# Nanobody swaps against a Sodalis phosphotransferase IIB component

A phenylalanine on a helix of the target marks a largely hydrophobic patch, where the starting nanobody places a tryptophan. The target is the putative cellobiose-specific transporter phosphotransferase IIB component from Sodalis. All structures and effects on binding here are computed, so they are plausible guesses rather than measurements.

Target sequence: MTKILICCISGTTATMLAKKINKLARDQNRDIITSATGQDNFAIAAPLYDAFLIGPHITYKLNYFSSLIPDHKPIKVINGSDYITMNAEKILNDFIAGQTPVS

Starting nanobody: QVQLQESGGGLVQAGGSLRLSCATSTHLSDNYTMAWFRQAPGKEREFVAVLVFSSGGTDYANSVKNRFTISRDNAKNTVYLQMNSLKPEDTAVYYCAAGNSWYGNVRPGRYANWGQGTQVTVSS

Predicted starting complex, target first:
């Protein structure tokens, strides 16, 4: 089970996106679960997760967010157009394509 | 294989400005992140600035915030670091780096492609 945390400004958009991604993951039989948070709760939530997706409008906090997670855990800023259109399929497929198999 | 080449380094007095350039051998897709790092003698390579291609967003180390600006010219396959209000503490070899966005955070070990570096020396 890979646990993904999506972070945006308030968490509202991230919550909607997480629901779409979770439905796709279930439909594809993928061992992935996604949760959402706002930027103010990232530090508290981050230890519970394996990978991190950052909303494009808070890219300016990337250094701060990276400092709160172990170096081995991946973090990515979501593509701006994919985020605006809520393209959950592209976002999930990009995550899967970017993963290094765990040995 | 993406090759990166830095240029624009040199000697400058404190308070001065320099613009570093990092040319890439090919056009880099929106899946890339590019960053500048620097290394002073006897110190670890440290993060300076990052540009995330997919969002157009940037971030900076606290020590350079409001003085340095990272930018991109897609037509020229080049990323820039505009360095203003330079201090002696900014003296270092500056490296550009490019990586796939998933592991291209602010950590130097996450970047697969590096330039050879350009020296910046800031005299007091």
């Amino acid at each position: 089970m890979t646990k993904i945390l999506i972070c945006c400004i308030s968490g509202t958009t991230a919550t909607m996106l997480a629901k779409k991604i979770n439905k796709l993951a279930r439909d594809q039989n993928r061992d992935i679960i996604t949760s959402a948070t706002g930027q103010d709760n990232f530090a508290i939530a981050a230890p519970l997760y394996d990978a991190f997706l950052i909303g494009p409008h808070i890219t300016y906090k990337l250094n701060y967010f990276s400092s709160l997670i172990p170096d081995h855990k991946p973090i990515k800023v979501i593509n701006g157009s994919d985020y605006i259109t809520m393209n959950a399929e592209k976002i999930l497929n990009d995550f899967i394509a970017g993963q290094t198999p765990v040995s | 294989q993406v090759q990166l080449q830095e240029s624009g380094g040199g000697l400058v007095q404190a308070g001065g400005s320099l613009r570093l350039s990092c040319a890439t051998s090919t056009h880099l897709s929106d899946n890339y992140t590019m960053a500048w790092f620097r290394q002073a003698p006897g110190k670890e390579r440290e993060f300076v600035a990052v540009l995330v291609f997919s969002s157009g967003g940037t971030d900076y180390a606290n020590s350079v915030k409001n003085r340095f600006t990272i930018s991109r010219d897609n037509a020229k396959n080049t990323v820039y670091l505009q360095m203003n209000s330079l201090k002696p503490e900014d003296t270092a070899v500056y490296y550009c780096a490019a990586g796939n966005s998933w592991y291209g955070n602010v950590r130097p070990g996450r970047y697969a492609n590096w330039g050879q570096g350009t020296q910046v020396t800031v005299s007091s």

Numbering runs sequentially along each chain and follows no antibody scheme. Of the nanobody's binding loops, CDR2 lies against target Pro56, Thr59 and Val77, while CDR3 reaches from target Phe95 to Asn63 and Asp71. Every swap is in the binder, and each mutant is built on and compared with the working design, the best one so far.

## Ser55Tyr+Val106Leu

Ser55Tyr+Val106Leu is predicted to weaken binding greatly. In the starting design, Ser55 of CDR2 rests against target Pro56 and hydrogen-bonds to Thr59, while Val106 of CDR3 touches target Asn63. The mutant cannot be placed reliably on the target. Both side chains grow, so crowding is plausible, though either swap could be responsible.

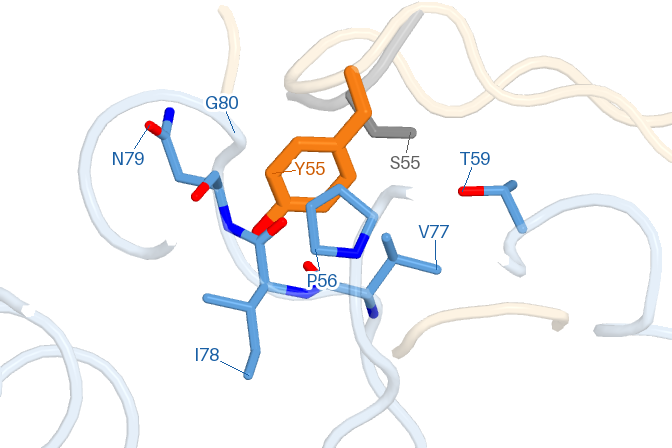
Ser55Tyr is shown near target Pro56, Thr59 and Val77, with the old side chain gray, the new one orange and target residues blue. Dashes in these pictures mark polar contacts in a single prediction; only those that persist from model to model count as bonds in the text.

## Val106Phe+Arg107Asn

Predicted binding is weaker with Val106Phe+Arg107Asn. Beside Val106 in CDR3, Arg107 forms a salt bridge with target Asp71 and a hydrogen bond to the backbone of target Ser66. Asparagine lacks that charge and reach, and phenylalanine adds bulk near target Asn63. Either might matter, but the mutant's binding geometry is uncertain.

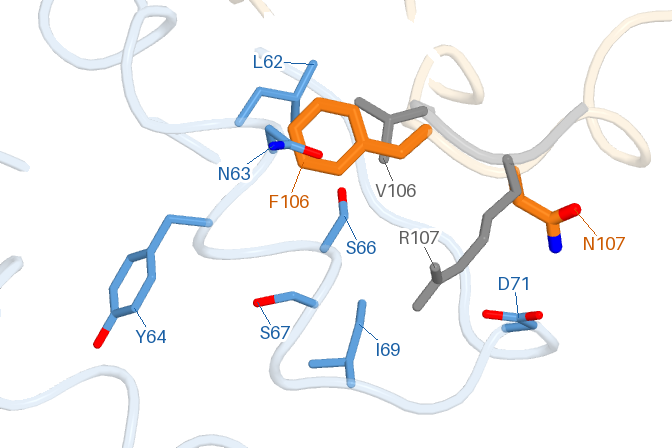
Val106Phe+Arg107Asn appears with target Asn63, Ser66, Ile69 and Asp71.

## Gly57Arg

Gly57Arg gives much lower predicted affinity. This CDR2 glycine only grazes target Thr59, and the arginine version yields no dependable complex. Because the swap stands alone, the position evidently matters despite its slight contact. The loop may need glycine's backbone freedom, or may have no room for a long, charged side chain.

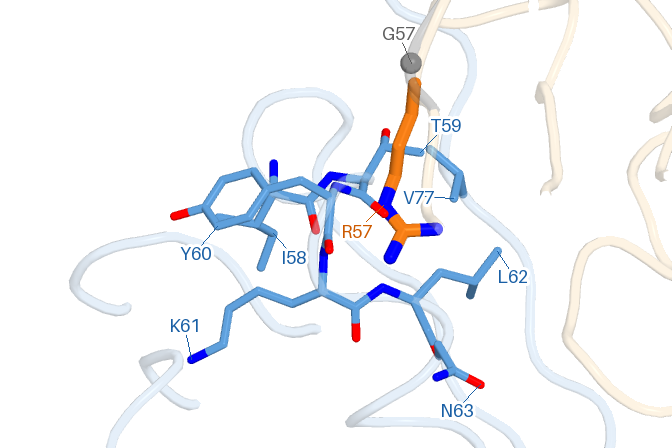
Gly57Arg is drawn beside target Thr59, Tyr60 and Lys61.

## Ser54Gly+Arg107Asn

Ser54Gly+Arg107Asn is inferior by the score, and the starting nanobody remains the working design. Ser54 in CDR2 touches target Asn79 and shares a backbone hydrogen bond with target Gly80. Glycine could keep that bond, whereas Asn107 cannot keep the salt bridge to target Asp71. The mutant's placement is too uncertain to show what survives.

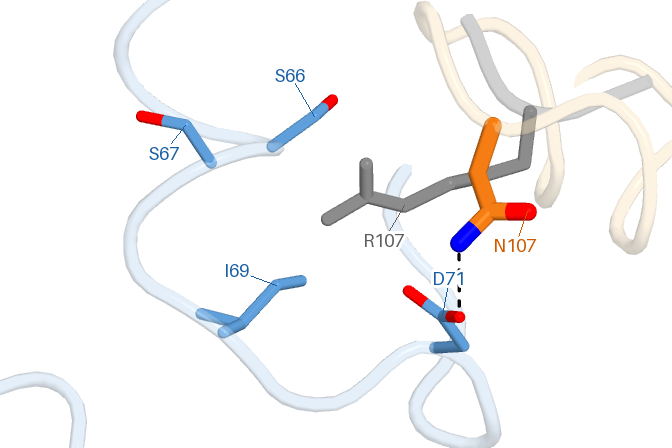
Arg107Asn is shown with target Ser66, Ser67, Ile69 and Asp71.

## Ser54Gly+Thr58Ser

Ser54Gly+Thr58Ser is predicted to strengthen binding greatly and becomes the working design. Gly54 gives up the contact with target Asn79 but retains the backbone bond to Gly80. Ser58, like the threonine before it, only brushes target Thr59 and Tyr60, and binder Asp59 loses its packing against target Asn63.

These contacts do not explain the gain, although smaller side chains may let CDR2 settle with less strain. Since Gly54 is acceptable here, Arg107Asn becomes the likelier cause of the previous mutant's decline.

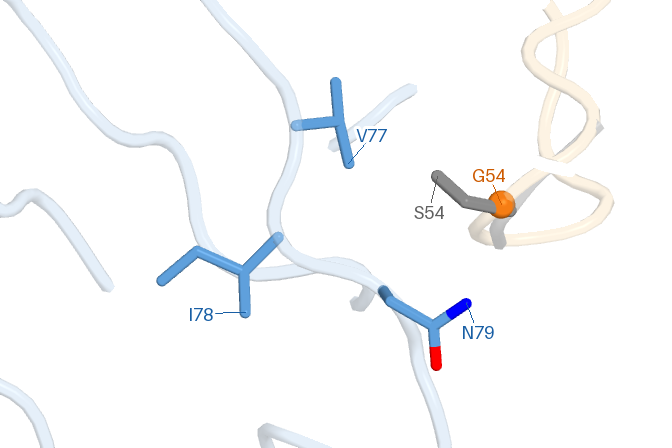
Ser54Gly appears beside target Val77, Ile78 and Asn79.

## Trp102Phe+Arg107Lys

With Trp102Phe+Arg107Lys, predicted affinity is lower. Trp102 in CDR3 lies against target Leu53, Pro74, Lys76 and Phe95. The smaller phenylalanine loses Leu53 and meets target Gly98 and Gln99 instead, which suggests a shallower fit. Lys107 still touches target Asp71, but without the salt bridge or the bond to the Ser66 backbone. Both swaps are conservative, yet each gives up specific interactions.

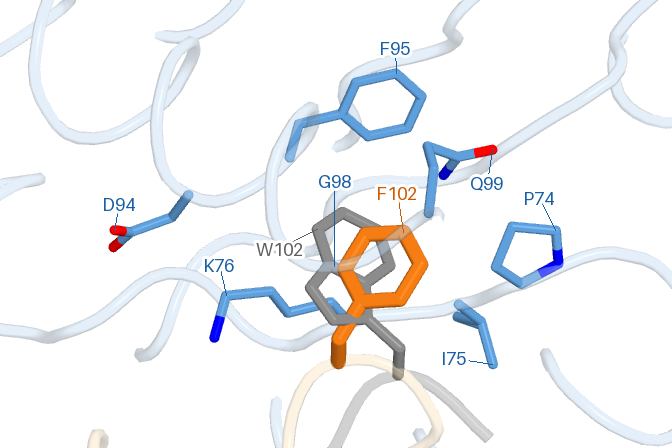
Trp102Phe is drawn among target Pro74, Lys76, Phe95, Gly98 and Gln99.

## Gly104Ala+Val106Ile

Gly104Ala+Val106Ile is far inferior by the score. CDR3 position 104 has no persistent target contact before or after, and Ile106 meets target Asn63 as valine does. Binder Asp59 even gains packing and a hydrogen bond with target Asn63, and binder Ser101 gains contact with target Lys76. The contacts leave the loss unexplained; strain from added bulk within CDR3 is one possibility.

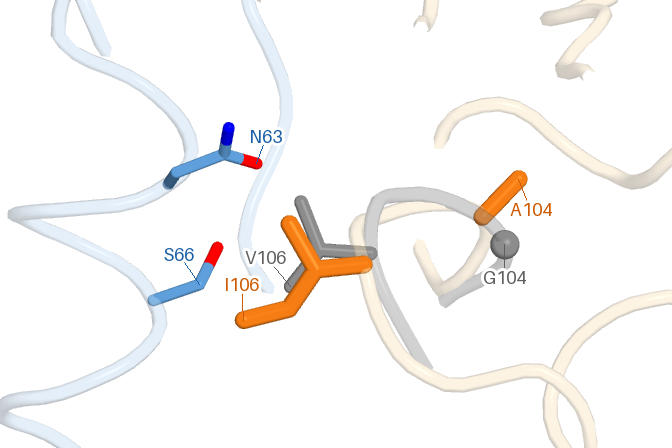
Gly104Ala+Val106Ile is shown with target Asn63 and Ser66.

## Ser101Ile+Trp102Tyr

Predicted binding is much weaker for Ser101Ile+Trp102Tyr. Ser101 skims target Ile75 and Lys76, next to where Trp102 covers target Leu53 and Phe95. No trustworthy arrangement emerges for the mutant. Tyrosine may suit this hydrophobic patch poorly with its smaller ring and polar hydroxyl, and the branched isoleucine could crowd CDR3.

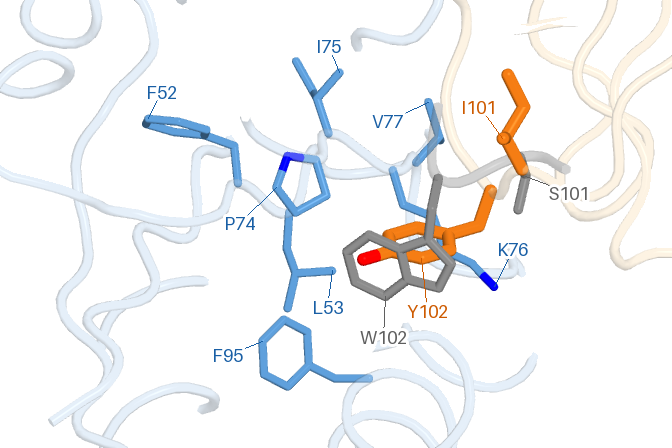
Ser101Ile+Trp102Tyr appears with target Leu53, Pro74, Lys76 and Phe95.

## Tyr103Asn

Tyr103Asn raises predicted affinity and is carried forward. The CDR3 tyrosine leans on target Pro74, whereas asparagine makes no lasting contact with the target. Meanwhile, neighboring Trp102 gains contact with target Ile75. Removing the ring may let the tryptophan seat more fully, a trade that appears worth the lost contact.

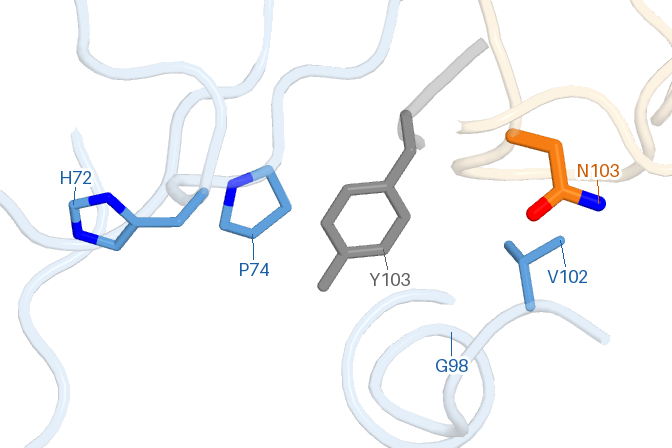
Tyr103Asn is drawn near target His72, Pro74 and Gly98.

## Asn31Asp+Met34Val+Val106Thr

Asn31Asp+Met34Val+Val106Thr is superior by the score, and all three swaps enter the working design. In CDR1, Asp31 gains a hydrogen bond to target Asn79 and a salt bridge to Lys90, though it also approaches the like-charged target Asp94. Position 34 stays off the interface.

Thr106 keeps valine's contact with target Asn63, adds Leu62 and hydrogen-bonds to Ser66, while binder Trp102 gains target Phe52. Threonine offers valine's shape with a hydroxyl, which seems to suit this polar helix surface, but no single swap can be credited.

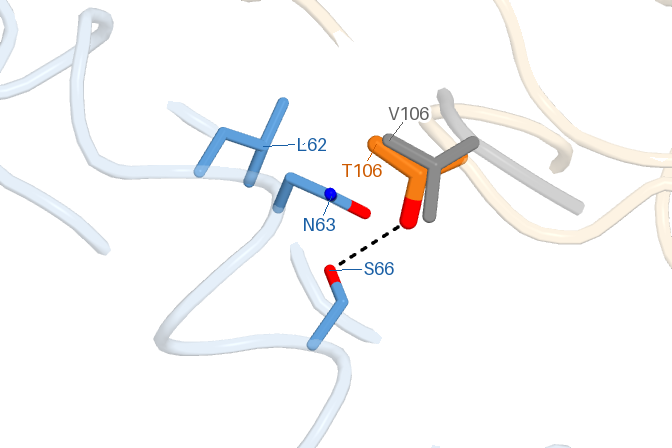
Val106Thr is shown against target Leu62, Asn63 and Ser66.

## Ser101Gly+Asn105Asp

Predicted binding is stronger with Ser101Gly+Asn105Asp, so both CDR3 swaps are kept. Position 101 remains in glancing contact with target Lys76. Asn105 touches target Leu62 and hydrogen-bonds to the Ile75 backbone, whereas Asp105 simply rests against Ile75. Further along, binder Arg107 gains packing with target Ser66, and binder Arg110 bonds to the backbone of target Asp71. The benefit may therefore come from a repositioned loop.

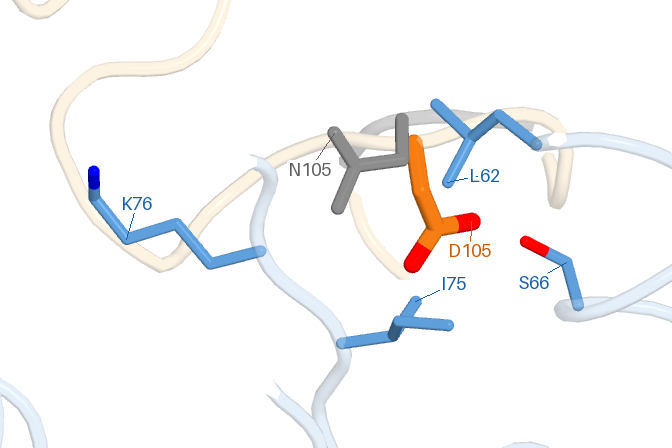
Asn105Asp appears with target Leu62, Ser66, Ile75 and Lys76.

## Asp31Tyr+Arg107Leu

Asp31Tyr+Arg107Leu is predicted to weaken binding sharply. In the current working design, Asp31 retains only its proximity to target Asp94. Arg107 lies along target Ser66, Ile69 and Asp71 and hydrogen-bonds to the backbones of Pro70 and Lys73. Leucine's side chain cannot form those bonds, making it the likelier culprit, but the mutant's position is unresolved and Tyr31 may contribute.

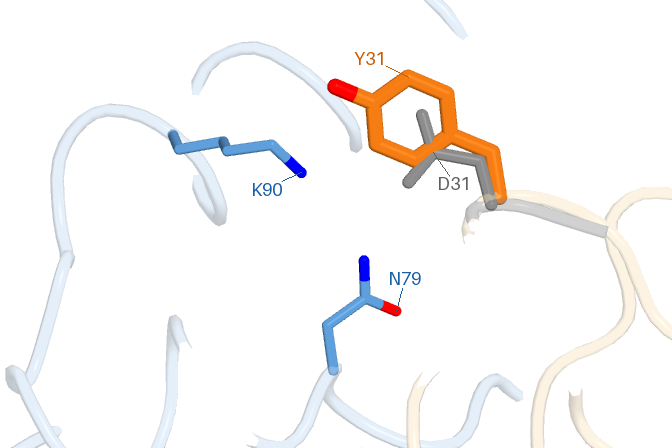
Asp31Tyr is drawn with target Asn79 and Lys90.

## Asp30Glu+Val52Thr+Gly57Glu

Predicted affinity is far lower for Asp30Glu+Val52Thr+Gly57Glu. Beforehand, Asp30 in CDR1 grazes target Asn79, Val52 in CDR2 sits against target Thr59 and Val77, and Gly57 lightly meets Thr59. The new contacts cannot be assigned reliably. Thr52 brings a hydroxyl to a largely nonpolar contact, and Glu57, like the earlier arginine, replaces a glycine that the loop may need.

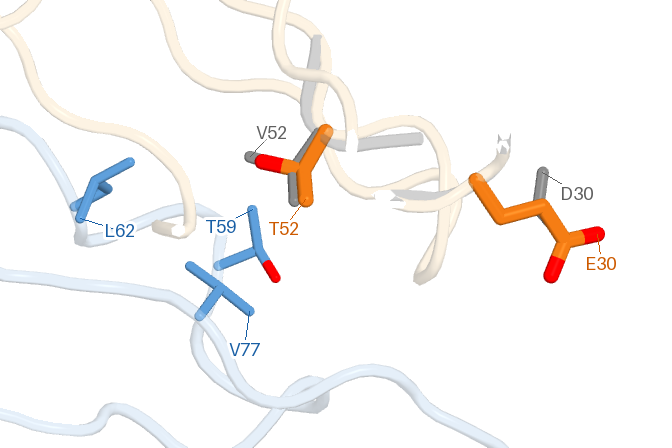
Asp30Glu+Val52Thr is shown with target Thr59, Leu62 and Val77.

## Ser58Thr+Asp105Asn

Ser58Thr+Asp105Asn, which restores two starting residues, is inferior by the score. Position 58 still brushes target Thr59 and Tyr60, and position 105 still touches target Ile75. Binder Arg107 gains a salt bridge to target Asp71, while binder Arg110 loses its bond to that residue's backbone. At least one of Ser58 and Asp105 appears useful, perhaps through loop positioning.

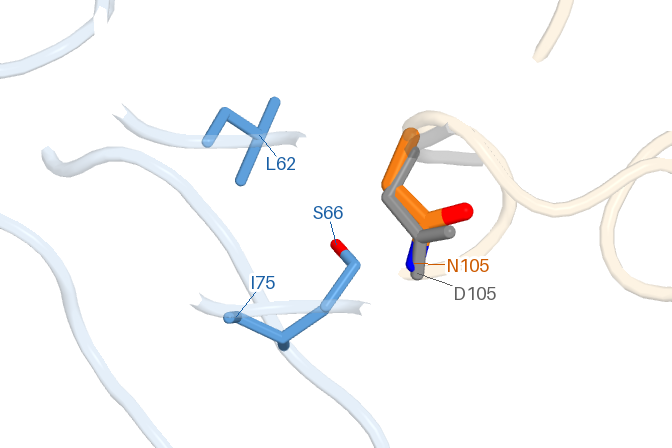
Asp105Asn appears beside target Leu62, Ser66 and Ile75.

## Asp30Glu+Asp59Gly+Gly104Arg

Asp30Glu+Asp59Gly+Gly104Arg makes predicted binding much weaker. Asp59 in CDR2 contacts target Tyr60 and Lys61 and hydrogen-bonds to the backbones of Leu62 and Asn63. These lie at the start of a helix, where exposed amide groups generally welcome a carboxylate. Glycine removes that group, and arginine adds bulk where Gly104 skims target Ile75. The mutant has no well-defined placement, and a role for Glu30 cannot be excluded.

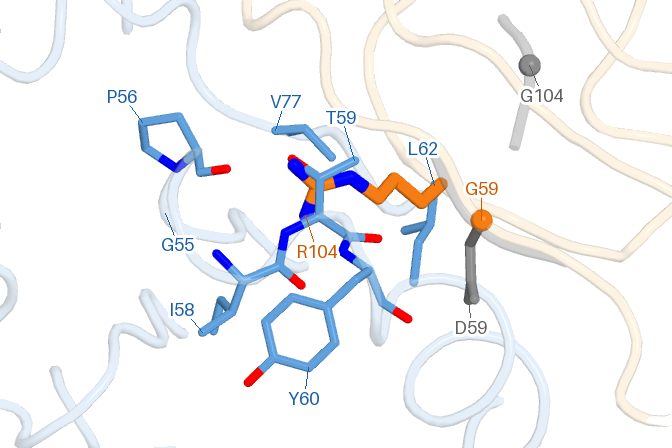
Asp59Gly+Gly104Arg is drawn with target Thr59, Tyr60, Leu62 and Val77.

## Gly54Val+Asn103Tyr

Gly54Val+Asn103Tyr is far inferior by the score. Gly54 holds the backbone bond to target Gly80, and Asn103 has no stable target partner; their replacements cannot be located with confidence. Tyr103 reverses a swap that is favorable on its own, and valine may restrict the CDR2 backbone more than either serine or glycine does.

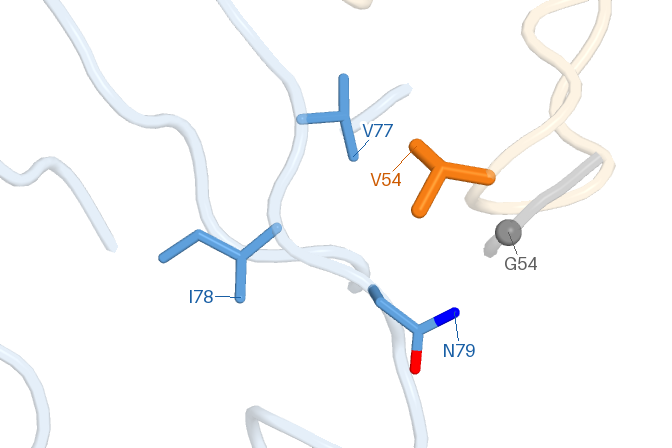
Gly54Val is shown near target Val77, Ile78 and Asn79.

## Ser58His+Asp59Tyr

For Ser58His+Asp59Tyr, predicted affinity is much lower. Two rings replace small CDR2 side chains beside target Thr59 and Tyr60, and the carboxylate that bonds to the backbones of target Leu62 and Asn63 disappears. The modelled complex is unreliable, but the outcome again fits a need for Asp59, without isolating it.

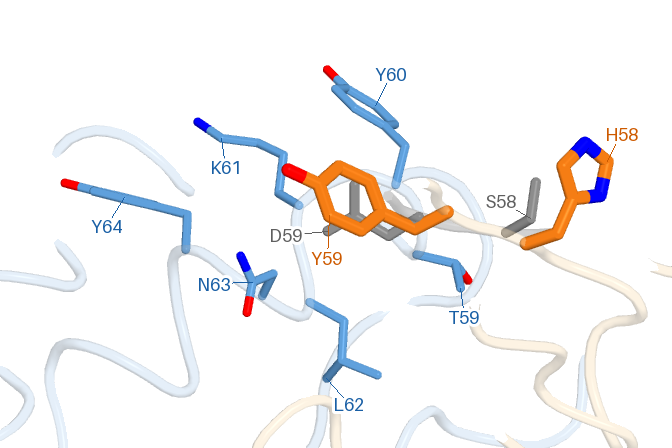
Ser58His+Asp59Tyr appears with target Thr59, Tyr60, Lys61, Leu62 and Asn63.

## Thr106Leu

Thr106Leu is predicted to weaken binding greatly. Leucine touches target Leu62, Asn63 and Ser66 but loses threonine's hydrogen bonds to Asn63 and Ser66. Binder Asp59 also loses contact with target Lys61, as does binder Arg107 with target Ser66. New backbone-mediated bonds from binder Tyr60, Arg107 and Arg110 to target Asn63, Asp71 and His72, respectively, do not compensate. This single swap suggests that the site prefers a compact side chain, ideally with a hydroxyl.

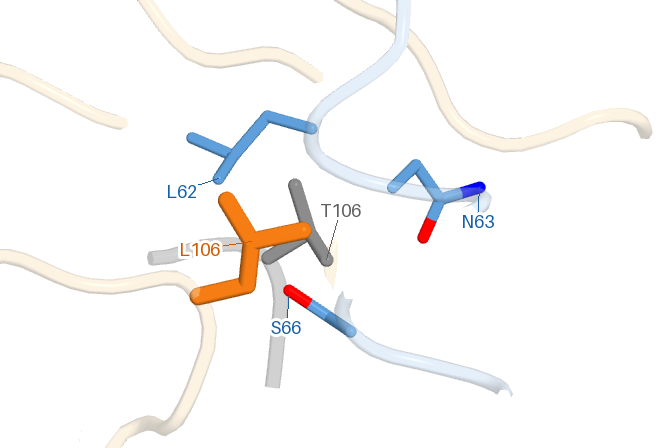
Thr106Leu is drawn against target Leu62, Asn63 and Ser66.

## Gly101Asp+Asp105Trp

Predicted binding is far weaker with Gly101Asp+Asp105Trp. Gly101 lightly meets target Lys76, and Asp105 rests on target Ile75. Although Asp101 could in principle pair with the lysine, no dependable bound arrangement results. Both swaps enlarge residues near Trp102 and may distort CDR3.

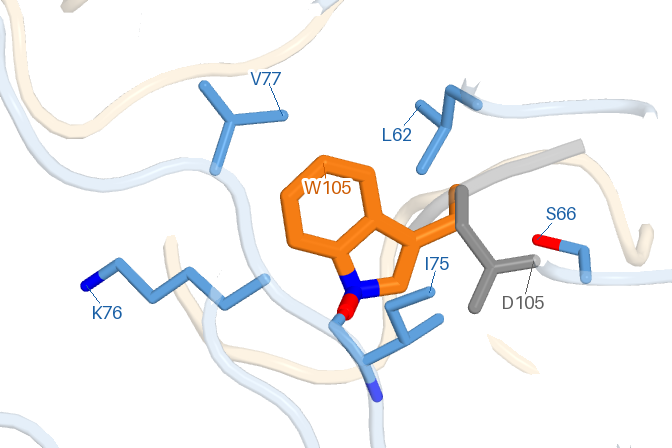
Asp105Trp is shown among target Leu62, Ser66, Ile75 and Lys76.

## The resulting design

The best design overall carries Asn31Asp+Met34Val+Ser54Gly+Thr58Ser+Ser101Gly+Tyr103Asn+Asn105Asp+Val106Thr. Its predicted binding is far stronger than that of the starting nanobody, and its interface is modelled with confidence.

Final sequence: QVQLQESGGGLVQAGGSLRLSCATSTHLSDDYTVAWFRQAPGKEREFVAVLVFGSGGSDYANSVKNRFTISRDNAKNTVYLQMNSLKPEDTAVYYCAAGNGWNGDTRPGRYANWGQGTQVTVSS

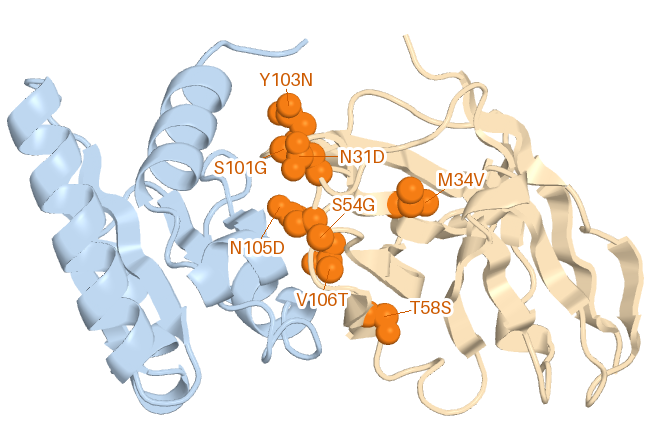
The whole final complex is shown with the target pale blue, the binder pale orange and side chains that differ from the start as orange spheres.

## What this target wants from a binder

In CDR3, the predictions favor a large aromatic residue at position 102, where tryptophan spans target Ala51 to Leu53, Pro74 to Lys76, and Phe95. They favor a compact hydrogen-bonding threonine at 106, facing target Asn63 and Ser66. Arginine at 107 provides reach and hydrogen-bond donors for the target loop from Pro70 to Lys73, supported by binder Arg110, which is never varied.

In CDR2, the favored arrangement has a carboxylate at 59 against the backbones of target Leu62 and Asn63, a small hydrophobic residue at 52 beside target Val77, and a small hydroxyl at 55 for target Thr59. The backbone of Gly54 bonds to target Gly80, and framework Phe47 adds contact with target Asn63. Around these contacts, the predictions prefer modest binder residues: Gly57, Ser58, Gly101, Asn103, Gly104 and Asp105.

The predictions disfavor adding bulk at binder positions 54 to 59, 101 and 103 to 106, shrinking Trp102, and replacing Asp59 or Arg107. Only the preferences at 57, 103 and 106 rest on single swaps; the others are inferred from combined swaps and modelled contacts.